The surface this binder covers is mostly β-strand, edged by short loops, with hydrophobic and polar side chains lying side by side. It belongs to a DNA-binding protein from Actinomycetes, possibly a single domain of it, and the binder is a 68-residue miniprotein. The structures and binding effects that follow may be plausible, but all are computed and none is measured.

Target: MWLSRYEHFSSGRDASYTGQHYVVVLQHGNRLTVRSLPGSSDSPLAMDLEVDGHVATGTWTEQTAADGYYRGARYHGAIQLLVEPTGRRMTGKWVGFGKEFDVNSGPWELVFQDASTTKATLEAYNRRPGA

Starting binder: SSLAEQIEALLASSGDDVIPLNFRYSEKRARELEEARRRIGRRSPDWSVNILRFPNAGSLILFLRRRR

Predicted structure:
Amino acid sequence: MWLSRYEHFSSGRDASYTGQHYVVVLQHGNRLTVRSLPGSSDSPLAMDLEVDGHVATGTWTEQTAADGYYRGARYHGAIQLLVEPTGRRMTGKWVGFGKEFDVNSGPWELVFQDASTTKATLEAYNRRPGA
Amino acid sequence: SSLAEQIEALLASSGDDVIPLNFRYSEKRARELEEARRRIGRRSPDWSVNILRFPNAGSLILFLRRRR
Repeated sequence: MWLSRYEHFSSGRDASYTGQHYVVVLQHGNRLTVRSLPGSSDSPLAMDLEVDGHVATGTWTEQTAADGYYRGARYHGAIQLLVEPTGRRMTGKWVGFGKEFDVNSGPWELVFQDASTTKATLEAYNRRPGA
Repeated sequence: SSLAEQIEALLASSGDDVIPLNFRYSEKRARELEEARRRIGRRSPDWSVNILRFPNAGSLILFLRRRR
């Protein structure tokens, strides 16, 4: 179980925003999949990454809330993360693709929380991360 | 200055370990980025370059990563 946190500066709103999710990270050979828990955010997140050594590169998608400012739009992008030597933190940069022609990028981090993915652990993390 | 020269200048001034760059997709730009990747490989061996192609989104993404 990991905490996912990113930053996004919106030029249209002249403000910086953070997004957070509790996520399950699974490895299948040289691939990592990242999937948010449904109760941890109104904006479900997925990543699909290919690992080469300590580098994970791939795509992300995020579904915004249907009743929010973005009216349930799906966002897509690219991301590259570096895995720290401890294996407990991944940090890097993202690029966002949207219907707007403005290019967005920012930092993204994943921080290890718990090795367990049992039902009890998933229930404990199926909530919004603390402020 | 060429695209490769602009990227090289960015590497010289940056403190980040990973630098993402987005370009509008075109085959001309893809060729320019491949040439920039080769030039950086020769001249800036402390950096690696990954090029991702997203033709449906109209984007080419370049990840410049400082080697450790």

Each step edits the best design so far and is compared with it. The starting design cannot be placed reliably on the target, so its residues have no known partners.

The first step is N22→E, which puts a negative charge in the binder's first strand. It is predicted to impair binding. The variant cannot be placed either, so the comparison is uncertain and no contact explains it.

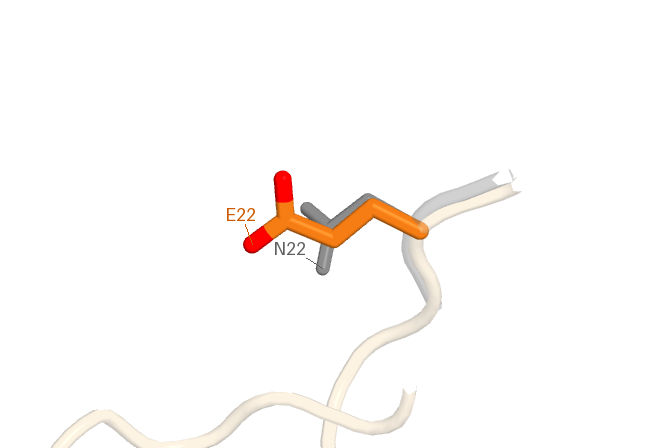
N22→E, with the old binder overlaid on the new pose; old side chains are gray, new ones orange and target residues blue, though none is near enough to draw here. Only one of the repeated predictions is pictured each time, with dashes for its possible hydrogen bonds; some don't hold up in repeat predictions, and the text doesn't count them.

F63→L exchanges an aromatic ring in the binder's third strand for a smaller aliphatic group. This is predicted to destabilize the complex, although the binder's position remains unsettled.

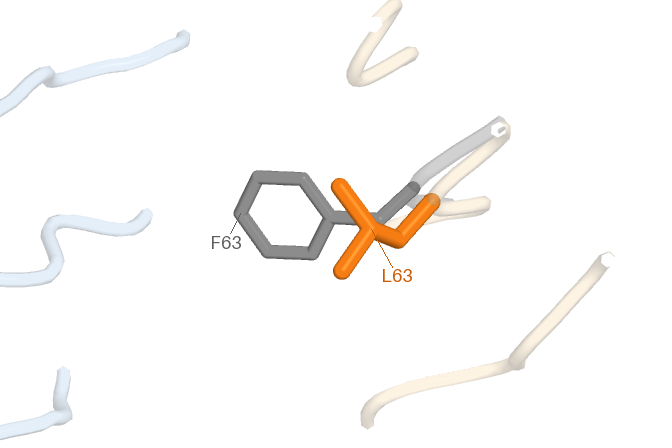
F63→L, with no target residue close enough to show.

F63→Y keeps that ring and adds a hydroxyl. Binding is predicted to be impaired, again without a dependable pose to say why.

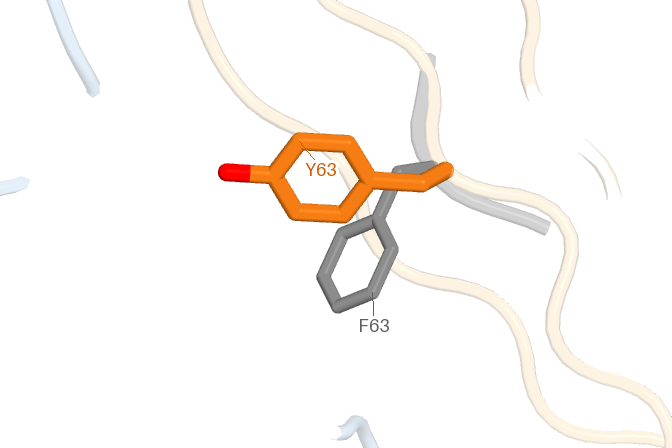
F63→Y, with no target residue within drawing range.

F63→S replaces the ring with a small polar side chain. The edit is predicted to destabilize the complex. With no trustworthy interface, these substitutions only hint that phenylalanine suits the position.

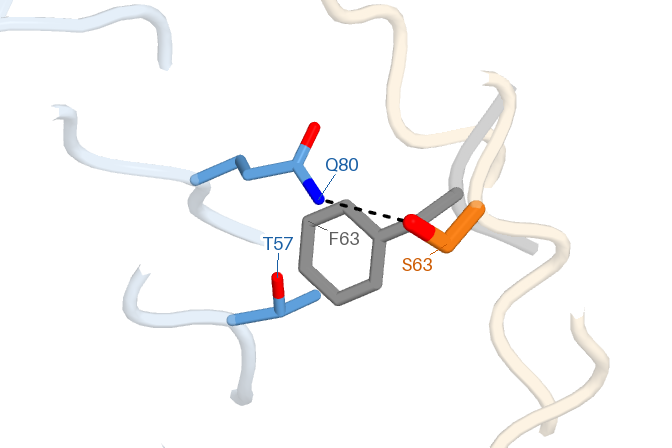
F63→S, shown with target T57 and Q80.

Further along the third strand, R65→L trades a long, positive side chain for a hydrophobic one. It is predicted to impair binding, and where the binder sits is still unclear.

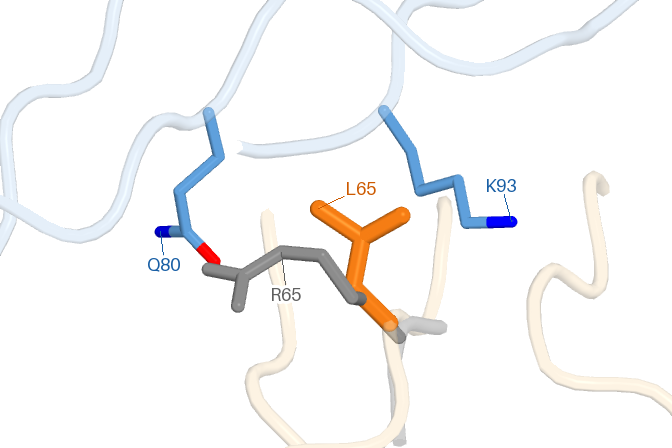
R65→L, shown with target Q80 and K93.

D16→K reverses a charge in the loop before the binder's first strand. The complex is predicted to be destabilized, but neither version docks convincingly enough to reveal a cause.

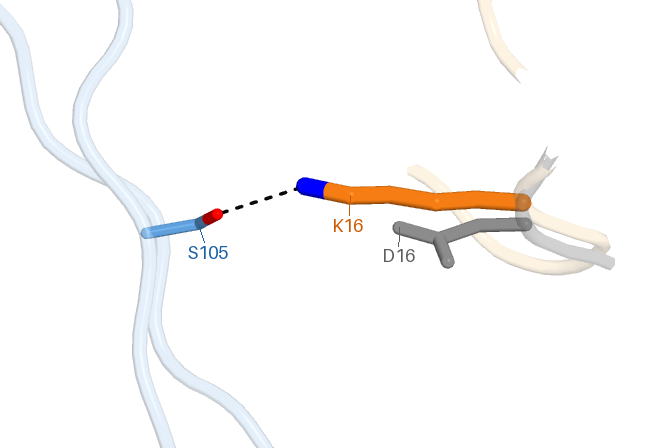
D16→K, shown with target S105.

P20→Y swaps a compact, rigid residue in the first strand for a large aromatic one. This step is predicted to impair binding and leaves the placement in doubt.

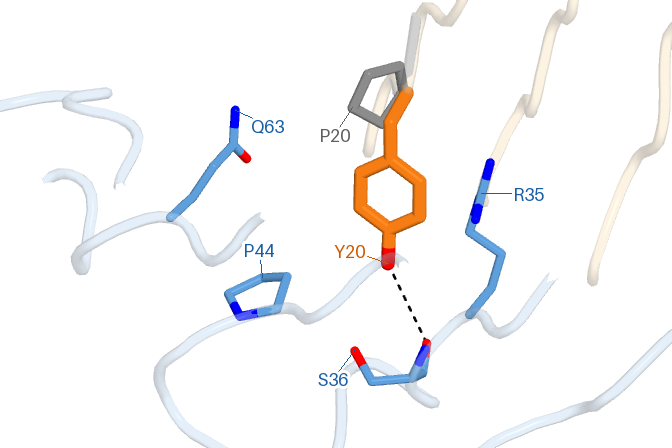
P20→Y, shown with target R35, S36, P44 and Q63.

V18→I lengthens a first-strand side chain by one carbon. It is predicted to destabilize the complex, with no reliable contacts to interpret. The starting sequence remains the best design so far.

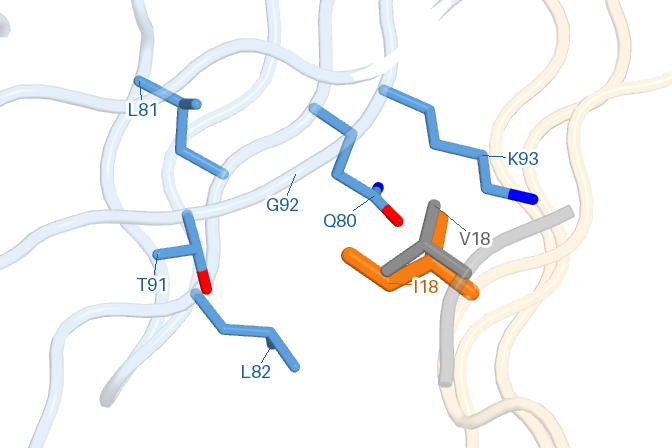
V18→I, shown with target Q80, L82, K93 and their neighbors.

I61→V shortens a third-strand side chain, whose partners are unknown, by one carbon. This is predicted to improve binding greatly. The binder now takes a well-defined position, with V61 nestled against target A78, V95 and F97. Valine keeps the β-branched shape that strands favor, and it probably fits this hydrophobic patch where isoleucine is a little too large. The edit is carried forward.

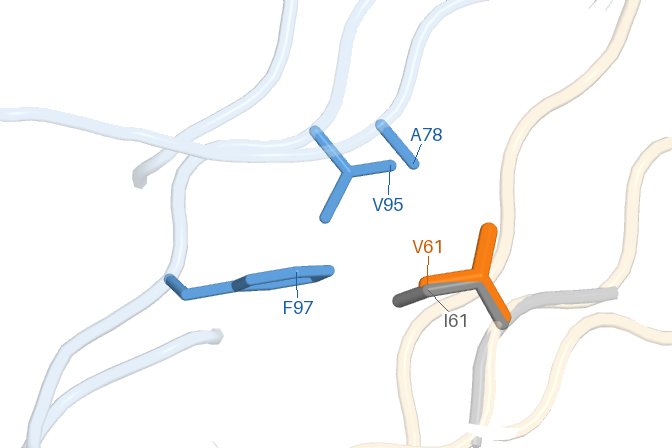
I61→V, shown with target A78, V95 and F97.

In the best design so far, binder P20 rests against target K93 and V95. P20→A removes its ring and is predicted to destabilize the complex severely. The defined pose is lost. Proline both offers a nonpolar surface and restricts the backbone, and alanine may fall short on either count.

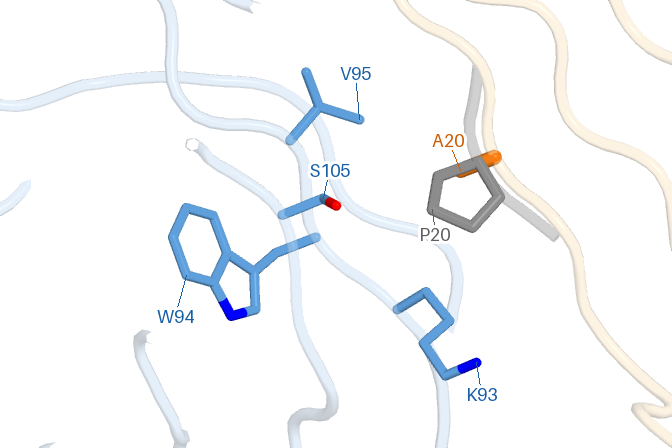
P20→A, overlaid on the earlier pose, with target K93, W94, V95 and S105.

P20→H puts a larger, polar ring in the same spot beside target K93 and V95. Binding is predicted to be badly impaired, and the binder can no longer be placed. Since smaller and larger replacements both fare poorly, proline's particular shape or rigidity seems to matter.

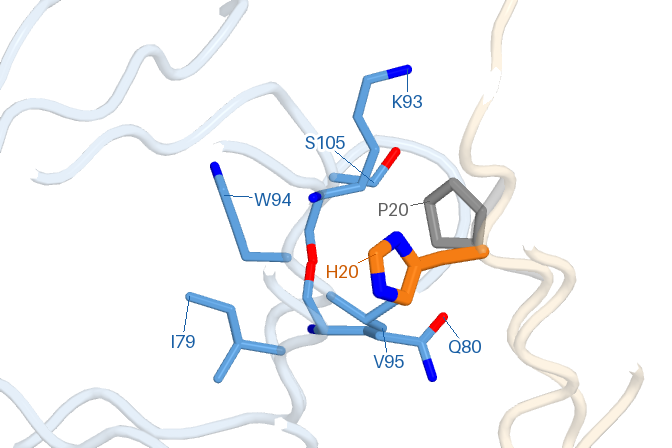
P20→H, overlaid on the earlier pose, with target K93, V95 and surrounding residues.

S59→H edits a residue in the binder's third strand that touches target F97. It is predicted to stabilize the complex. H59 has the same partner, so no new contact explains the gain, but an imidazole ring plausibly covers more of the phenylalanine than serine can. The best design so far now carries I61→V + S59→H.

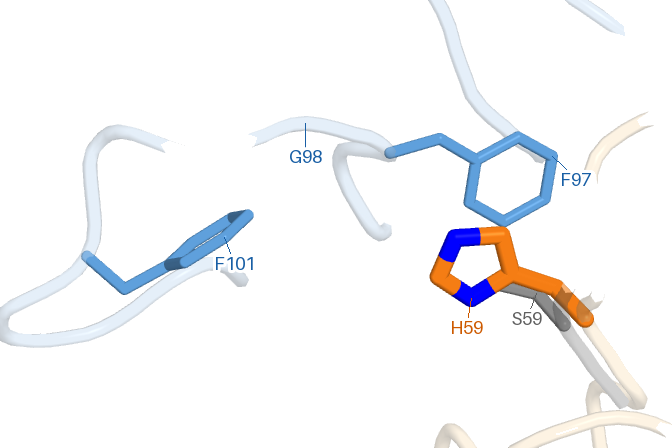
S59→H, shown with target F97, G98 and F101.

F63→L is now made in this background, where binder F63 lies across target T57, A78, I79 and Q80. The edit is predicted to impair binding sharply. The variant has no dependable pose, which suggests that leucine cannot replace a broad, flat ring spanning neighboring target strands. The earlier results with leucine, tyrosine and serine point the same way, though less firmly.

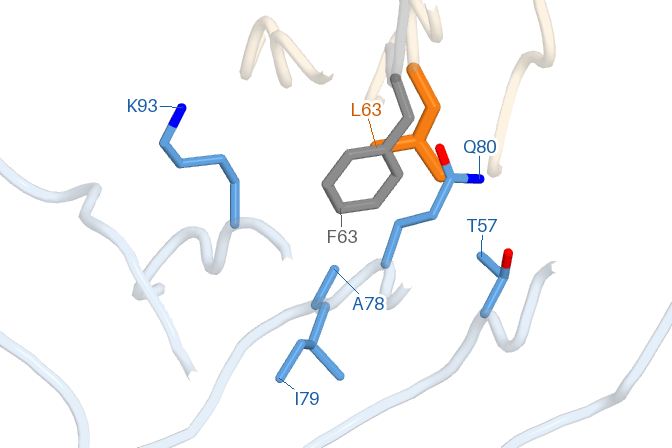
F63→L, overlaid on the earlier pose, with target T57, A78, I79, Q80 and K93.

Binder R65 leans on target V55 and L82, and R65→E reverses its charge. A large destabilization of the complex is predicted. The binder loses its defined placement. Arginine has no salt bridge to lose here, so the likelier problem is a carboxylate that is costly to shield from water beside hydrophobic side chains.

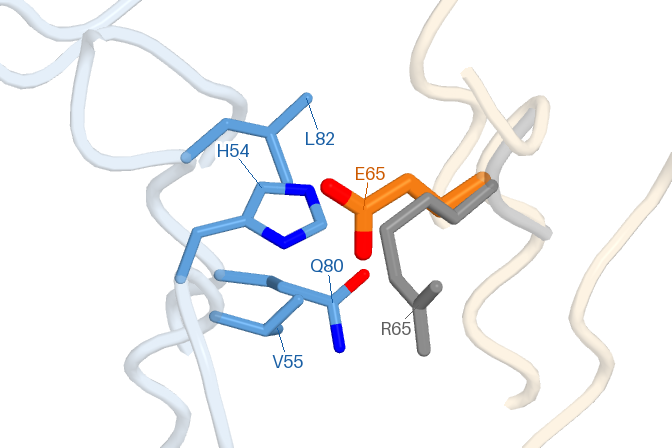
R65→E, overlaid on the earlier pose, with target H54, V55, Q80 and L82.

V18→Y enlarges a binder residue that touches target L82 and K93 and makes a backbone hydrogen bond to K93. This is predicted to impair binding heavily. No reliable pose survives. Tyrosine may crowd the site and push apart backbones that need to be close, a reading that also fits the uncertain setback with isoleucine.

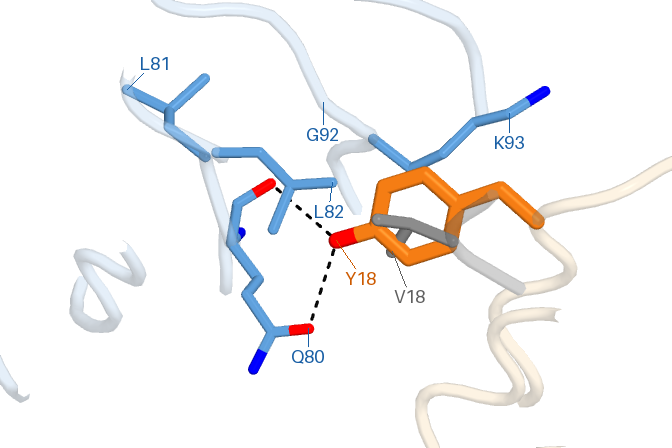
V18→Y, shown with target Q80, L81, L82, G92 and K93.

R65→I offers a branched hydrophobic side chain where arginine meets target V55 and L82. The complex is predicted to be destabilized. I65 keeps L82 but exchanges V55 for Q80. Elsewhere, binder R24 reaches target F101, while binder F63 gains V95 and loses T57. Isoleucine's bulk may shift the strand unfavorably, and it cannot hydrogen-bond with the amide of Q80.

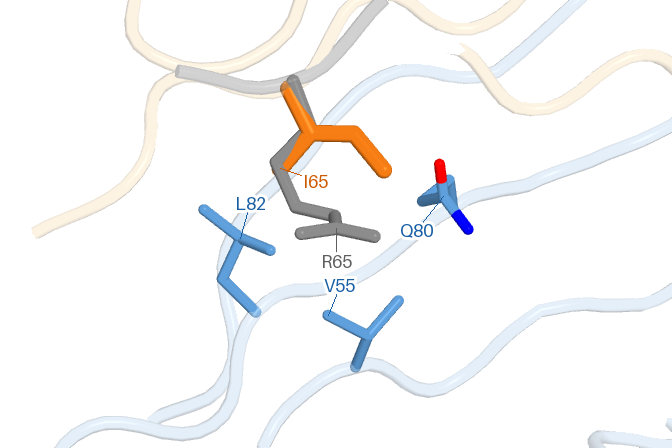
R65→I, shown with target V55, Q80 and L82.

R65→S places a small hydroxyl-bearing residue at that position next to target V55 and L82. It is predicted to improve binding. S65 gives up both contacts and forms a hydrogen bond with target Q80. Binder V18 now also touches G92, and binder F63 gains V95 while keeping T57. Given the results with leucine, glutamate and isoleucine, the position appears to prefer something small, polar and uncharged, which may let the strands settle closer. The edit is kept.

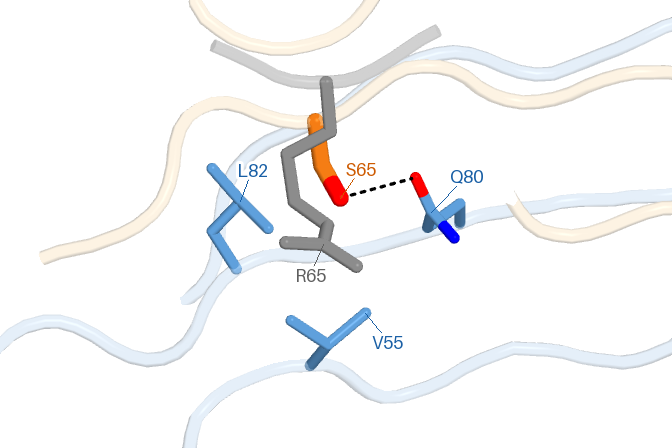
R65→S, shown with target V55, Q80 and L82.

The best design overall is S59→H + I61→V + R65→S, which is predicted to bind far better than the start and has a confidently modelled interface.

Final binder: SSLAEQIEALLASSGDDVIPLNFRYSEKRARELEEARRRIGRRSPDWSVNILRFPNAGHLVLFLSRRR

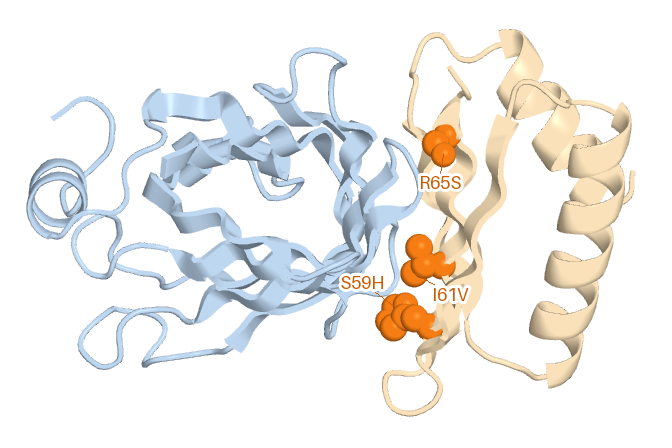
The final complex, with the target pale blue, the binder pale orange and the side chains that differ from the start as orange spheres.

On this target, the predictions favor a binder whose strands fit closely over the hydrophobic patch of A78, V95 and F97. The binder's third strand carries much of that interface, with valine rather than isoleucine at 61, phenylalanine at 63 reaching from target T57 to Q80 and V95, and histidine at 59 against target F97. At binder position 65, a small hydrogen-bonding side chain suits target Q80. The first strand contributes a compact V18, whose backbone bonds to target K93, and a rigid P20 over K93 and V95.

Other modelled contacts surround these. Binder D16 forms a salt bridge with target K93 and binder N22 touches V95, though both were edited only before a pose emerged. Among unedited binder residues, N50 hydrogen-bonds to target Q80, L52 meets T57, F54 lies against T59, A78 and F97, and R68 touches H54.

The predictions argue against extra bulk at binder positions 18 and 61, against replacing P20 or F63, and against a negative charge or a sizeable hydrophobic group at 65. Even beside hydrophobic target residues, they favor a side chain that fits over one that is simply more hydrophobic.